The target is a DUF386 domain-containing protein from Carboxylicivirga.

Target sequence: MAIIGTLSTIKDQANNTLFQKAINYLSTTDLDSIFEKVSTNKTVEVEIDGRDSFAIFQTYETKPIAEANMEGHKKYIDIQYIHSGVEQILVAPNSRIIKEGEYDKDKDLHFSKVADYSNFRMNTGMACILYPEDLHAPCISIDAPTKVEKIVIKVAIK

Starting nanobody, numbered sequentially along its chain: QLQLVESGGGLVQAGGSLRLSCTASGRRLGMGWFRQGPGKEREFVASINFFNGNAYYADSVKGRFTISRDNAKNTLYLQMNSLKSEDTAVYYCAKAVISLIDDSGLLGYRIDVWGKGTRVTVSS

This is the structural model for those sequences.
Amino acid sequence: MAIIGTLSTIKDQANNTLFQKAINYLSTTDLDSIFEKVSTNKTVEVEIDGRDSFAIFQTYETKPIAEANMEGHKKYIDIQYIHSGVEQILVAPNSRIIKEGEYDKDKDLHFSKVADYSNFRMNTGMACILYPEDLHAPCISIDAPTKVEKIVIKVAIK
Amino acid sequence: QLQLVESGGGLVQAGGSLRLSCTASGRRLGMGWFRQGPGKEREFVASINFFNGNAYYADSVKGRFTISRDNAKNTLYLQMNSLKSEDTAVYYCAKAVISLIDDSGLLGYRIDVWGKGTRVTVSS
């Protein structure tokens, strides 16, 4: 079940031992300093707890909903945090899949067609927790393309 | 504390093959191989992301060297084929704290830990 809210609400209501290191990282790190090294051509990846938890810093312009592609993961939970900007994320449970794409085990990634989905607005300071059952299409424009700075934290399912 | 243990170096004739390995004491995300030839600075050879398996190579070794990993053993490998005299170097395993990922695929904005190195000598 996807969990969407402000970072403080997630910290208070949804934080457990699995996410604790990730939430603490977002709360205590000088994120602006790291984003100075990030561009559309360059991501920055930082270990939080080896392969069990790590952060991907990225920046991009949002894209039209017509270009949305629903993705899913099997080995990792996503925590997506909007550091600056705004986007939409489309979310659908895996029970709504009508055509599942091939799973790439090396990238922990599949793309699937879904019957329907929910749209969520992600403002600066908001995060969402996306489990393997939560297909999602992030990076979608509200109206026009805008710049977003985002952190995706991968948390391994043990 | 993190430890990186290399093995597999040695003497080999030009055109030959050698396989290096590096075992990390913990579950690492980004690791790679660097080398330092006689009178040269340490240079990037290859890197791999243990999460997704994406591999990156210096131009000088593309098509000849293959990097791979074993997530269960926390072990990094470098298969070196078609060895040339200019491949003679001390080869170092390395772990990055912060990784920059661009078109060049360079491992590590900041290398955290280096191995002791393993010597590879390619004779003509």

Every structure here is predicted, and each binding outcome is computed from the modelled interface rather than measured.

Q: How does the binder fare with R to E at position 27 and R to N at position 28, both in CDR1?

A: It is a poorer predicted binder. Binder R27 and R28 form salt bridges with target D52 and E47 respectively, whereas the mutant cannot be placed reliably. A negative charge near D52 may be unfavorable, but neither mutation is tested alone.

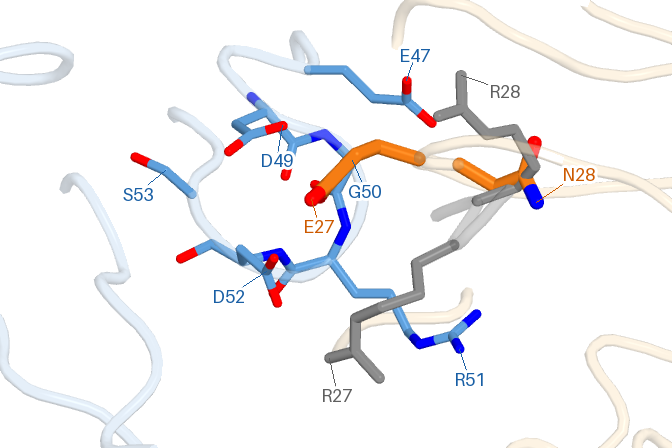
R to E at position 27 and R to N at position 28, overlaid on the earlier pose near target E47, R51 and D52, with old side chains gray, new ones orange and target residues blue. Here and below, any dashes link polar atoms that lie close in one sampled model; the text counts only contacts that most of the models share.

Q: What does N to R at position 49, in CDR2, do?

A: It is predicted to impair binding. Binder N49 hydrogen-bonds to E45 on a target strand, and the mutant has no dependable pose. Arginine complements the charge of E45, so its length may be the problem.

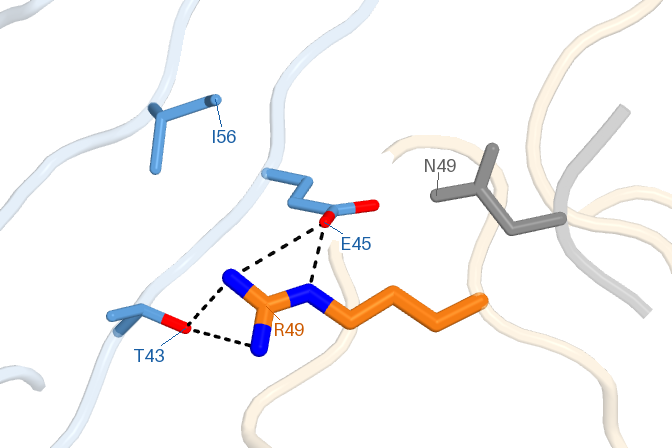
N to R at position 49, near target T43, E45 and I56.

Q: What follows from F to E at position 51, in the same loop?

A: Predicted affinity falls. Binder F51 rests against target F54, Y76, D108 and K154, while the mutant's placement is uncertain. Glutamate probably suits the aromatic neighbors poorly and may repel D108.

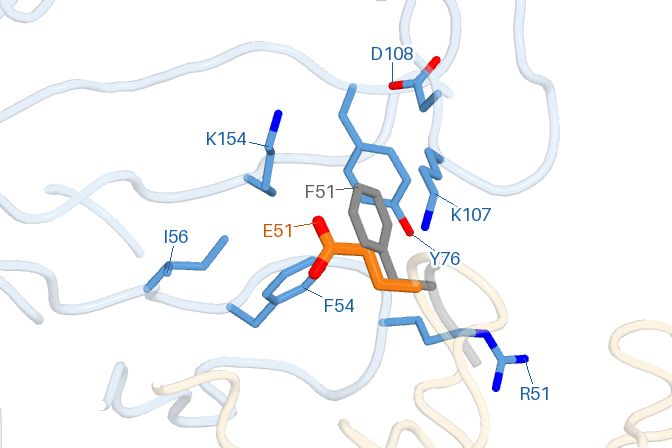
F to E at position 51, overlaid on the earlier pose near target F54, Y76, D108 and K154.

Q: What is the effect of R to T at position 28?

A: Predicted affinity is far higher, and this mutant becomes the best design so far. Threonine gives up the salt bridge with target E47 but keeps the backbone hydrogen bond to target R51. Binder L29 gains packing against R51, and binder R69 gains a salt bridge with target D106. The smaller side chain may let the binder settle more favorably.

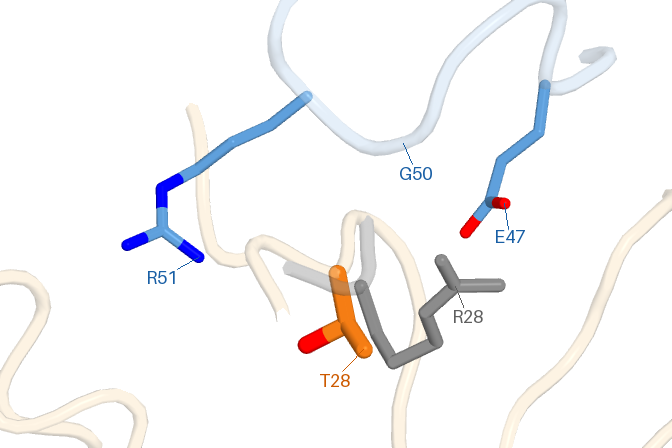
R to T at position 28, near target E47, G50 and R51.

Q: With T28 carried forward, how does I to Y at position 98, in CDR3, compare?

A: It is predicted to diminish binding greatly. Binder I98 lies against V46 on a target strand, and no trustworthy pose emerges with tyrosine. The larger, partly polar ring may not fit this aliphatic contact.

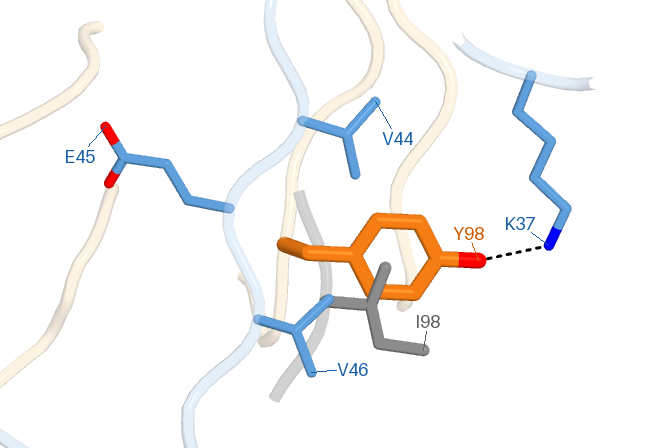
I to Y at position 98, near target K37, V44 and V46.

Q: What happens with V to H at position 97 and D to M at position 102?

A: Predicted affinity falls sharply. Binder V97 pairs its backbone with that of target E47, and binder D102 leans on target K42, but the mutant has no reliable placement. Histidine may disturb the pairing, and methionine removes a negative charge beside a lysine. Their effects cannot be separated.

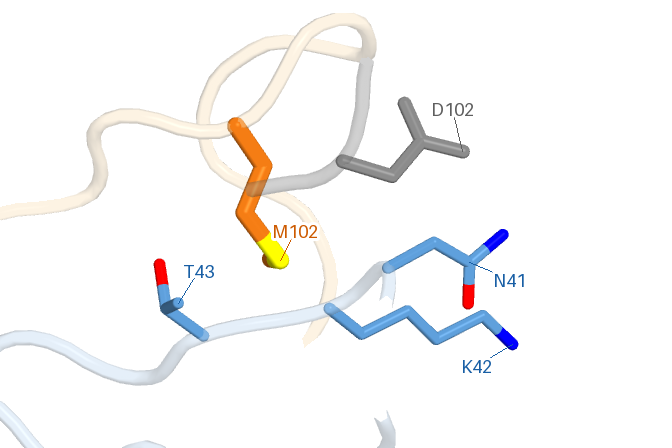
D to M at position 102, overlaid on the earlier pose near target N41, K42 and T43.

Q: How does L to I at position 100 fare?

A: It is predicted to improve binding, and the mutation is kept. Leucine only grazes target K37, K42, T43 and V44, whereas isoleucine packs against K42 and V44. Branching closer to the backbone may suit this strand-like stretch of CDR3. The gain comes even though binder L29 loses its backbone hydrogen bond and packing with target E47.

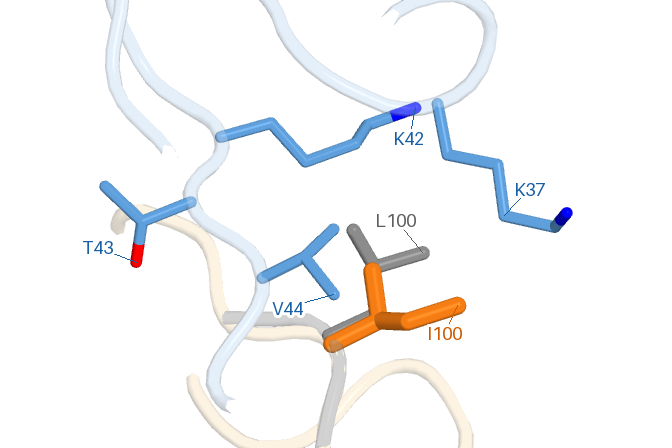
L to I at position 100, near target K37, K42, T43 and V44.

Q: What do K to H at position 95 and S to M at position 99 do together?

A: The mutant is a far poorer predicted binder. In the best design so far, binder K95 forms a salt bridge with target E47, and binder S99 pairs backbones with target E45. The mutant docks differently, with H95 against target P93 and M99 against target M1, bonding to the backbone of target A2 and I4. Losing the salt bridge may contribute, though neither mutation is isolated.

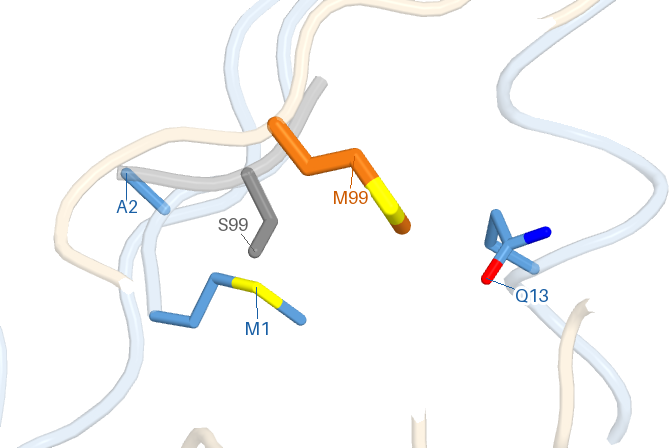
S to M at position 99, with the old binder overlaid on the new pose near target M1, A2 and Q13.

Q: What about F to Y at position 51 with S to V at position 99?

A: Predicted affinity is much lower. Binder Y51 retains the packing against target F54, Y76 and D108 and adds packing and a hydrogen bond with target K154. Binder V99 keeps the backbone bond to target E45, and binder N52 and N54 gain contacts with target K107. These contacts do not explain the loss.

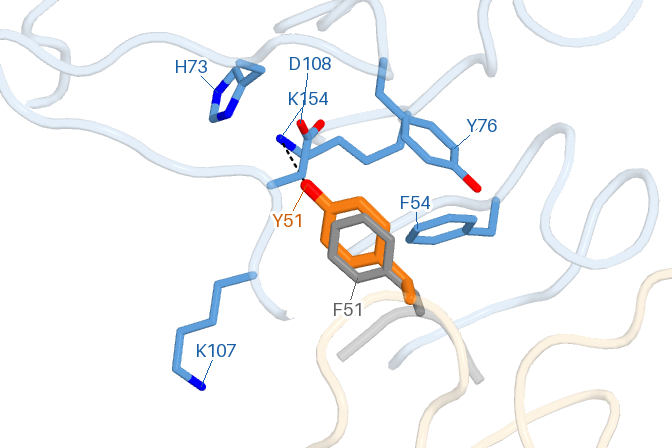
F to Y at position 51, near target F54, Y76, D108 and K154.

Q: How does the binder respond to G to T at position 30 and A to I at position 96?

A: Predicted affinity rises, and both mutations join the best design so far. Both positions only brush target E47 before and after, with T30 also skimming target E45. However, binder L29 regains its backbone hydrogen bond and packing with E47, and binder V97 now packs there too. The pair may act indirectly by shaping CDR1 and CDR3.

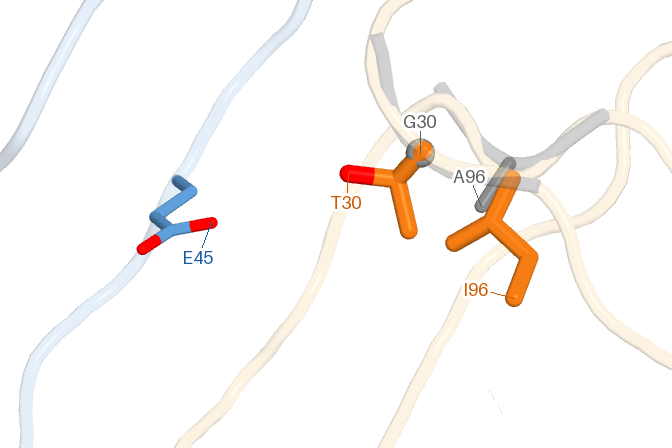
G to T at position 30 and A to I at position 96, near target E45.

Q: What comes of L to P at position 29 and I to L at position 101?

A: They are predicted to impair binding severely. Binder L29 makes a backbone hydrogen bond to target E47 and packs against target E47, R51 and F54. Binder I101 pairs backbones with target T43 and rests on target E45. The mutant cannot be positioned with confidence. Proline lacks a backbone NH and could disrupt the bond to E47, but leucine at 101 may also contribute.

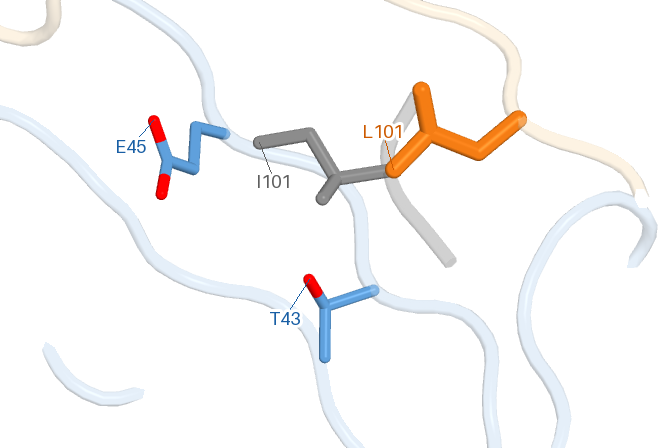
I to L at position 101, overlaid on the earlier pose near target T43 and E45.

Q: How do R to Y at position 27 and L to H at position 29 fare?

A: Predicted affinity falls steeply. Binder Y27 still lies against target R51 but has no salt bridge with target D52. Binder H29 holds on to target E47 and F54 but loses R51. Binder T28 also loses its bond to R51, and binder V97 its packing with E47. CDR1 seems to fit less closely, and either mutation could be responsible.

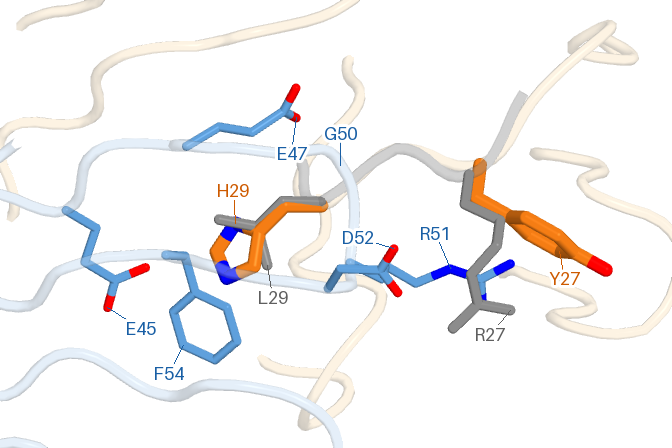
R to Y at position 27 and L to H at position 29, near target E47, R51, D52 and F54.

Q: What is the result of R to Q at position 27 with N to R at position 54?

A: Predicted affinity is about the same, so the mutations are not kept. Binder Q27 trades the salt bridge with target D52 for hydrogen bonds to target R51 and D52, and packs against R51 without a like charge. Binder position 54 makes no consistent contact in either form. Relief of repulsion may offset the lost salt bridge and some packing lost by binder L29, V97 and D102.

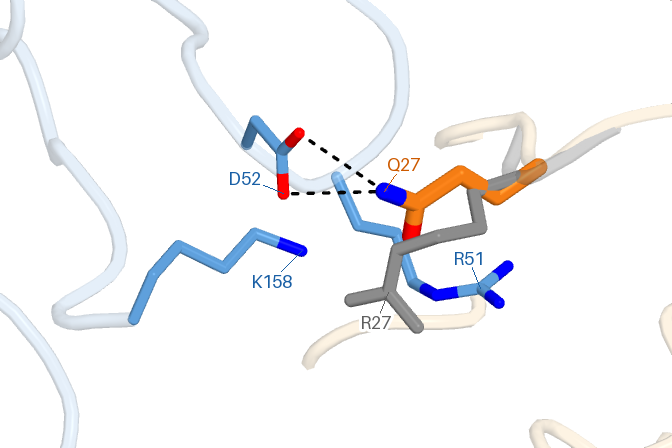
R to Q at position 27, near target R51, D52 and K158.

Q: What do L to A at position 29 and I to T at position 101 do?

A: They are predicted to diminish binding greatly. Both backbone bonds survive, but binder A29 no longer reaches target R51 or F54, and binder T101 exchanges packing on target E45 for another hydrogen bond to target T43. Binder F51 loses target D108 and gains R51, while binder R69 forms a salt bridge with target D106. The new contacts apparently cannot replace the lost nonpolar packing, although each mutation's share is unknown.

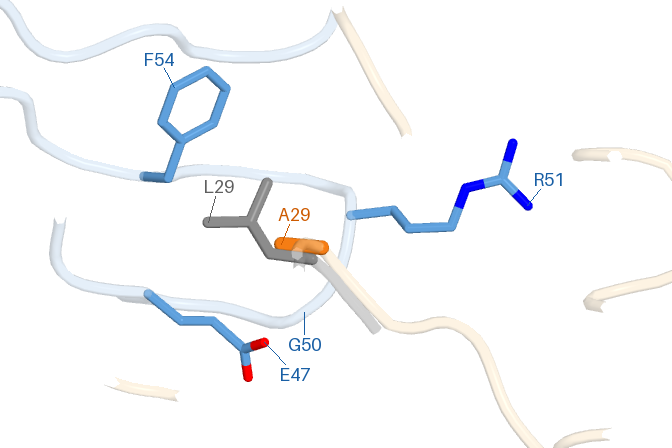
L to A at position 29, near target E47, R51 and F54.

Q: How does a mutant with L to Y at position 29 and N to R at position 49 compare?

A: It is a much poorer predicted binder. Binder Y29 keeps the contacts with target E47 and F54 and adds a hydrogen bond to target E45, but loses target R51. Binder R49 replaces a hydrogen bond to E45 with a salt bridge. Meanwhile, binder F51 leaves target F54, and binder N71 loses its bond and packing with R51. Two larger side chains near E45 may push their neighbors out of place.

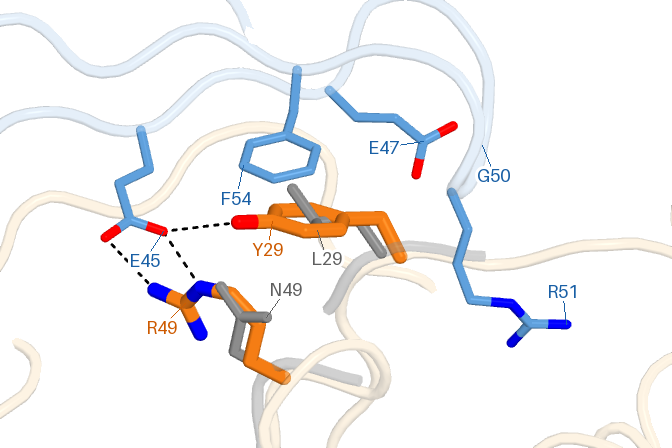
L to Y at position 29 and N to R at position 49, near target E45, E47, R51 and F54.

The best design overall is a far better predicted binder than the start. It carries R to T at position 28, G to T at position 30, A to I at position 96 and L to I at position 100.

Its sequence is: QLQLVESGGGLVQAGGSLRLSCTASGRTLTMGWFRQGPGKEREFVASINFFNGNAYYADSVKGRFTISRDNAKNTLYLQMNSLKSEDTAVYYCAKIVISIIDDSGLLGYRIDVWGKGTRVTVSS

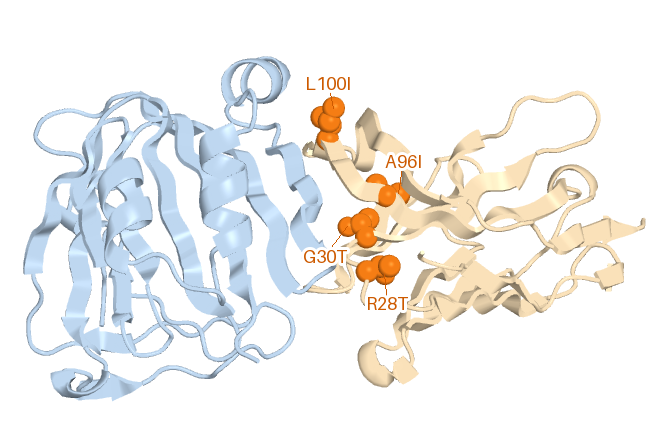
The whole final complex, with the target pale blue, the binder pale orange and side chains that differ from the start as orange spheres.

The predictions favor a binder whose CDR3 runs alongside a target strand, with the backbones of V97, S99 and I101 bonded to target E47, E45 and T43. Branched aliphatic side chains suit the positions in between, with binder I98 against target V46 and binder I100 against target K37, K42 and V44. The strand's acidic side chains are met by binder N49 at E45 and binder K95 at E47.

Around target R51 and F54, the predictions favor a compact threonine at binder position 28, leucine at 29 and phenylalanine at 51, which also reaches target Y76 and D108. Binder F50, N71 and N74 help to surround R51. Arginine at 27 engages target D52, with glutamine comparable in the one pairing tried, and binder T30 and I96 are favored together, probably as indirect support.

The predictions argue against arginine at binder positions 28 and 49, glutamate at 51 and tyrosine at 98. Every mutant that replaces binder L29, S99 or I101 also has far lower predicted affinity, though each carries two mutations. Overall, this target appears to reward close fit and intact backbone pairing more than additional hydrogen bonds or salt bridges.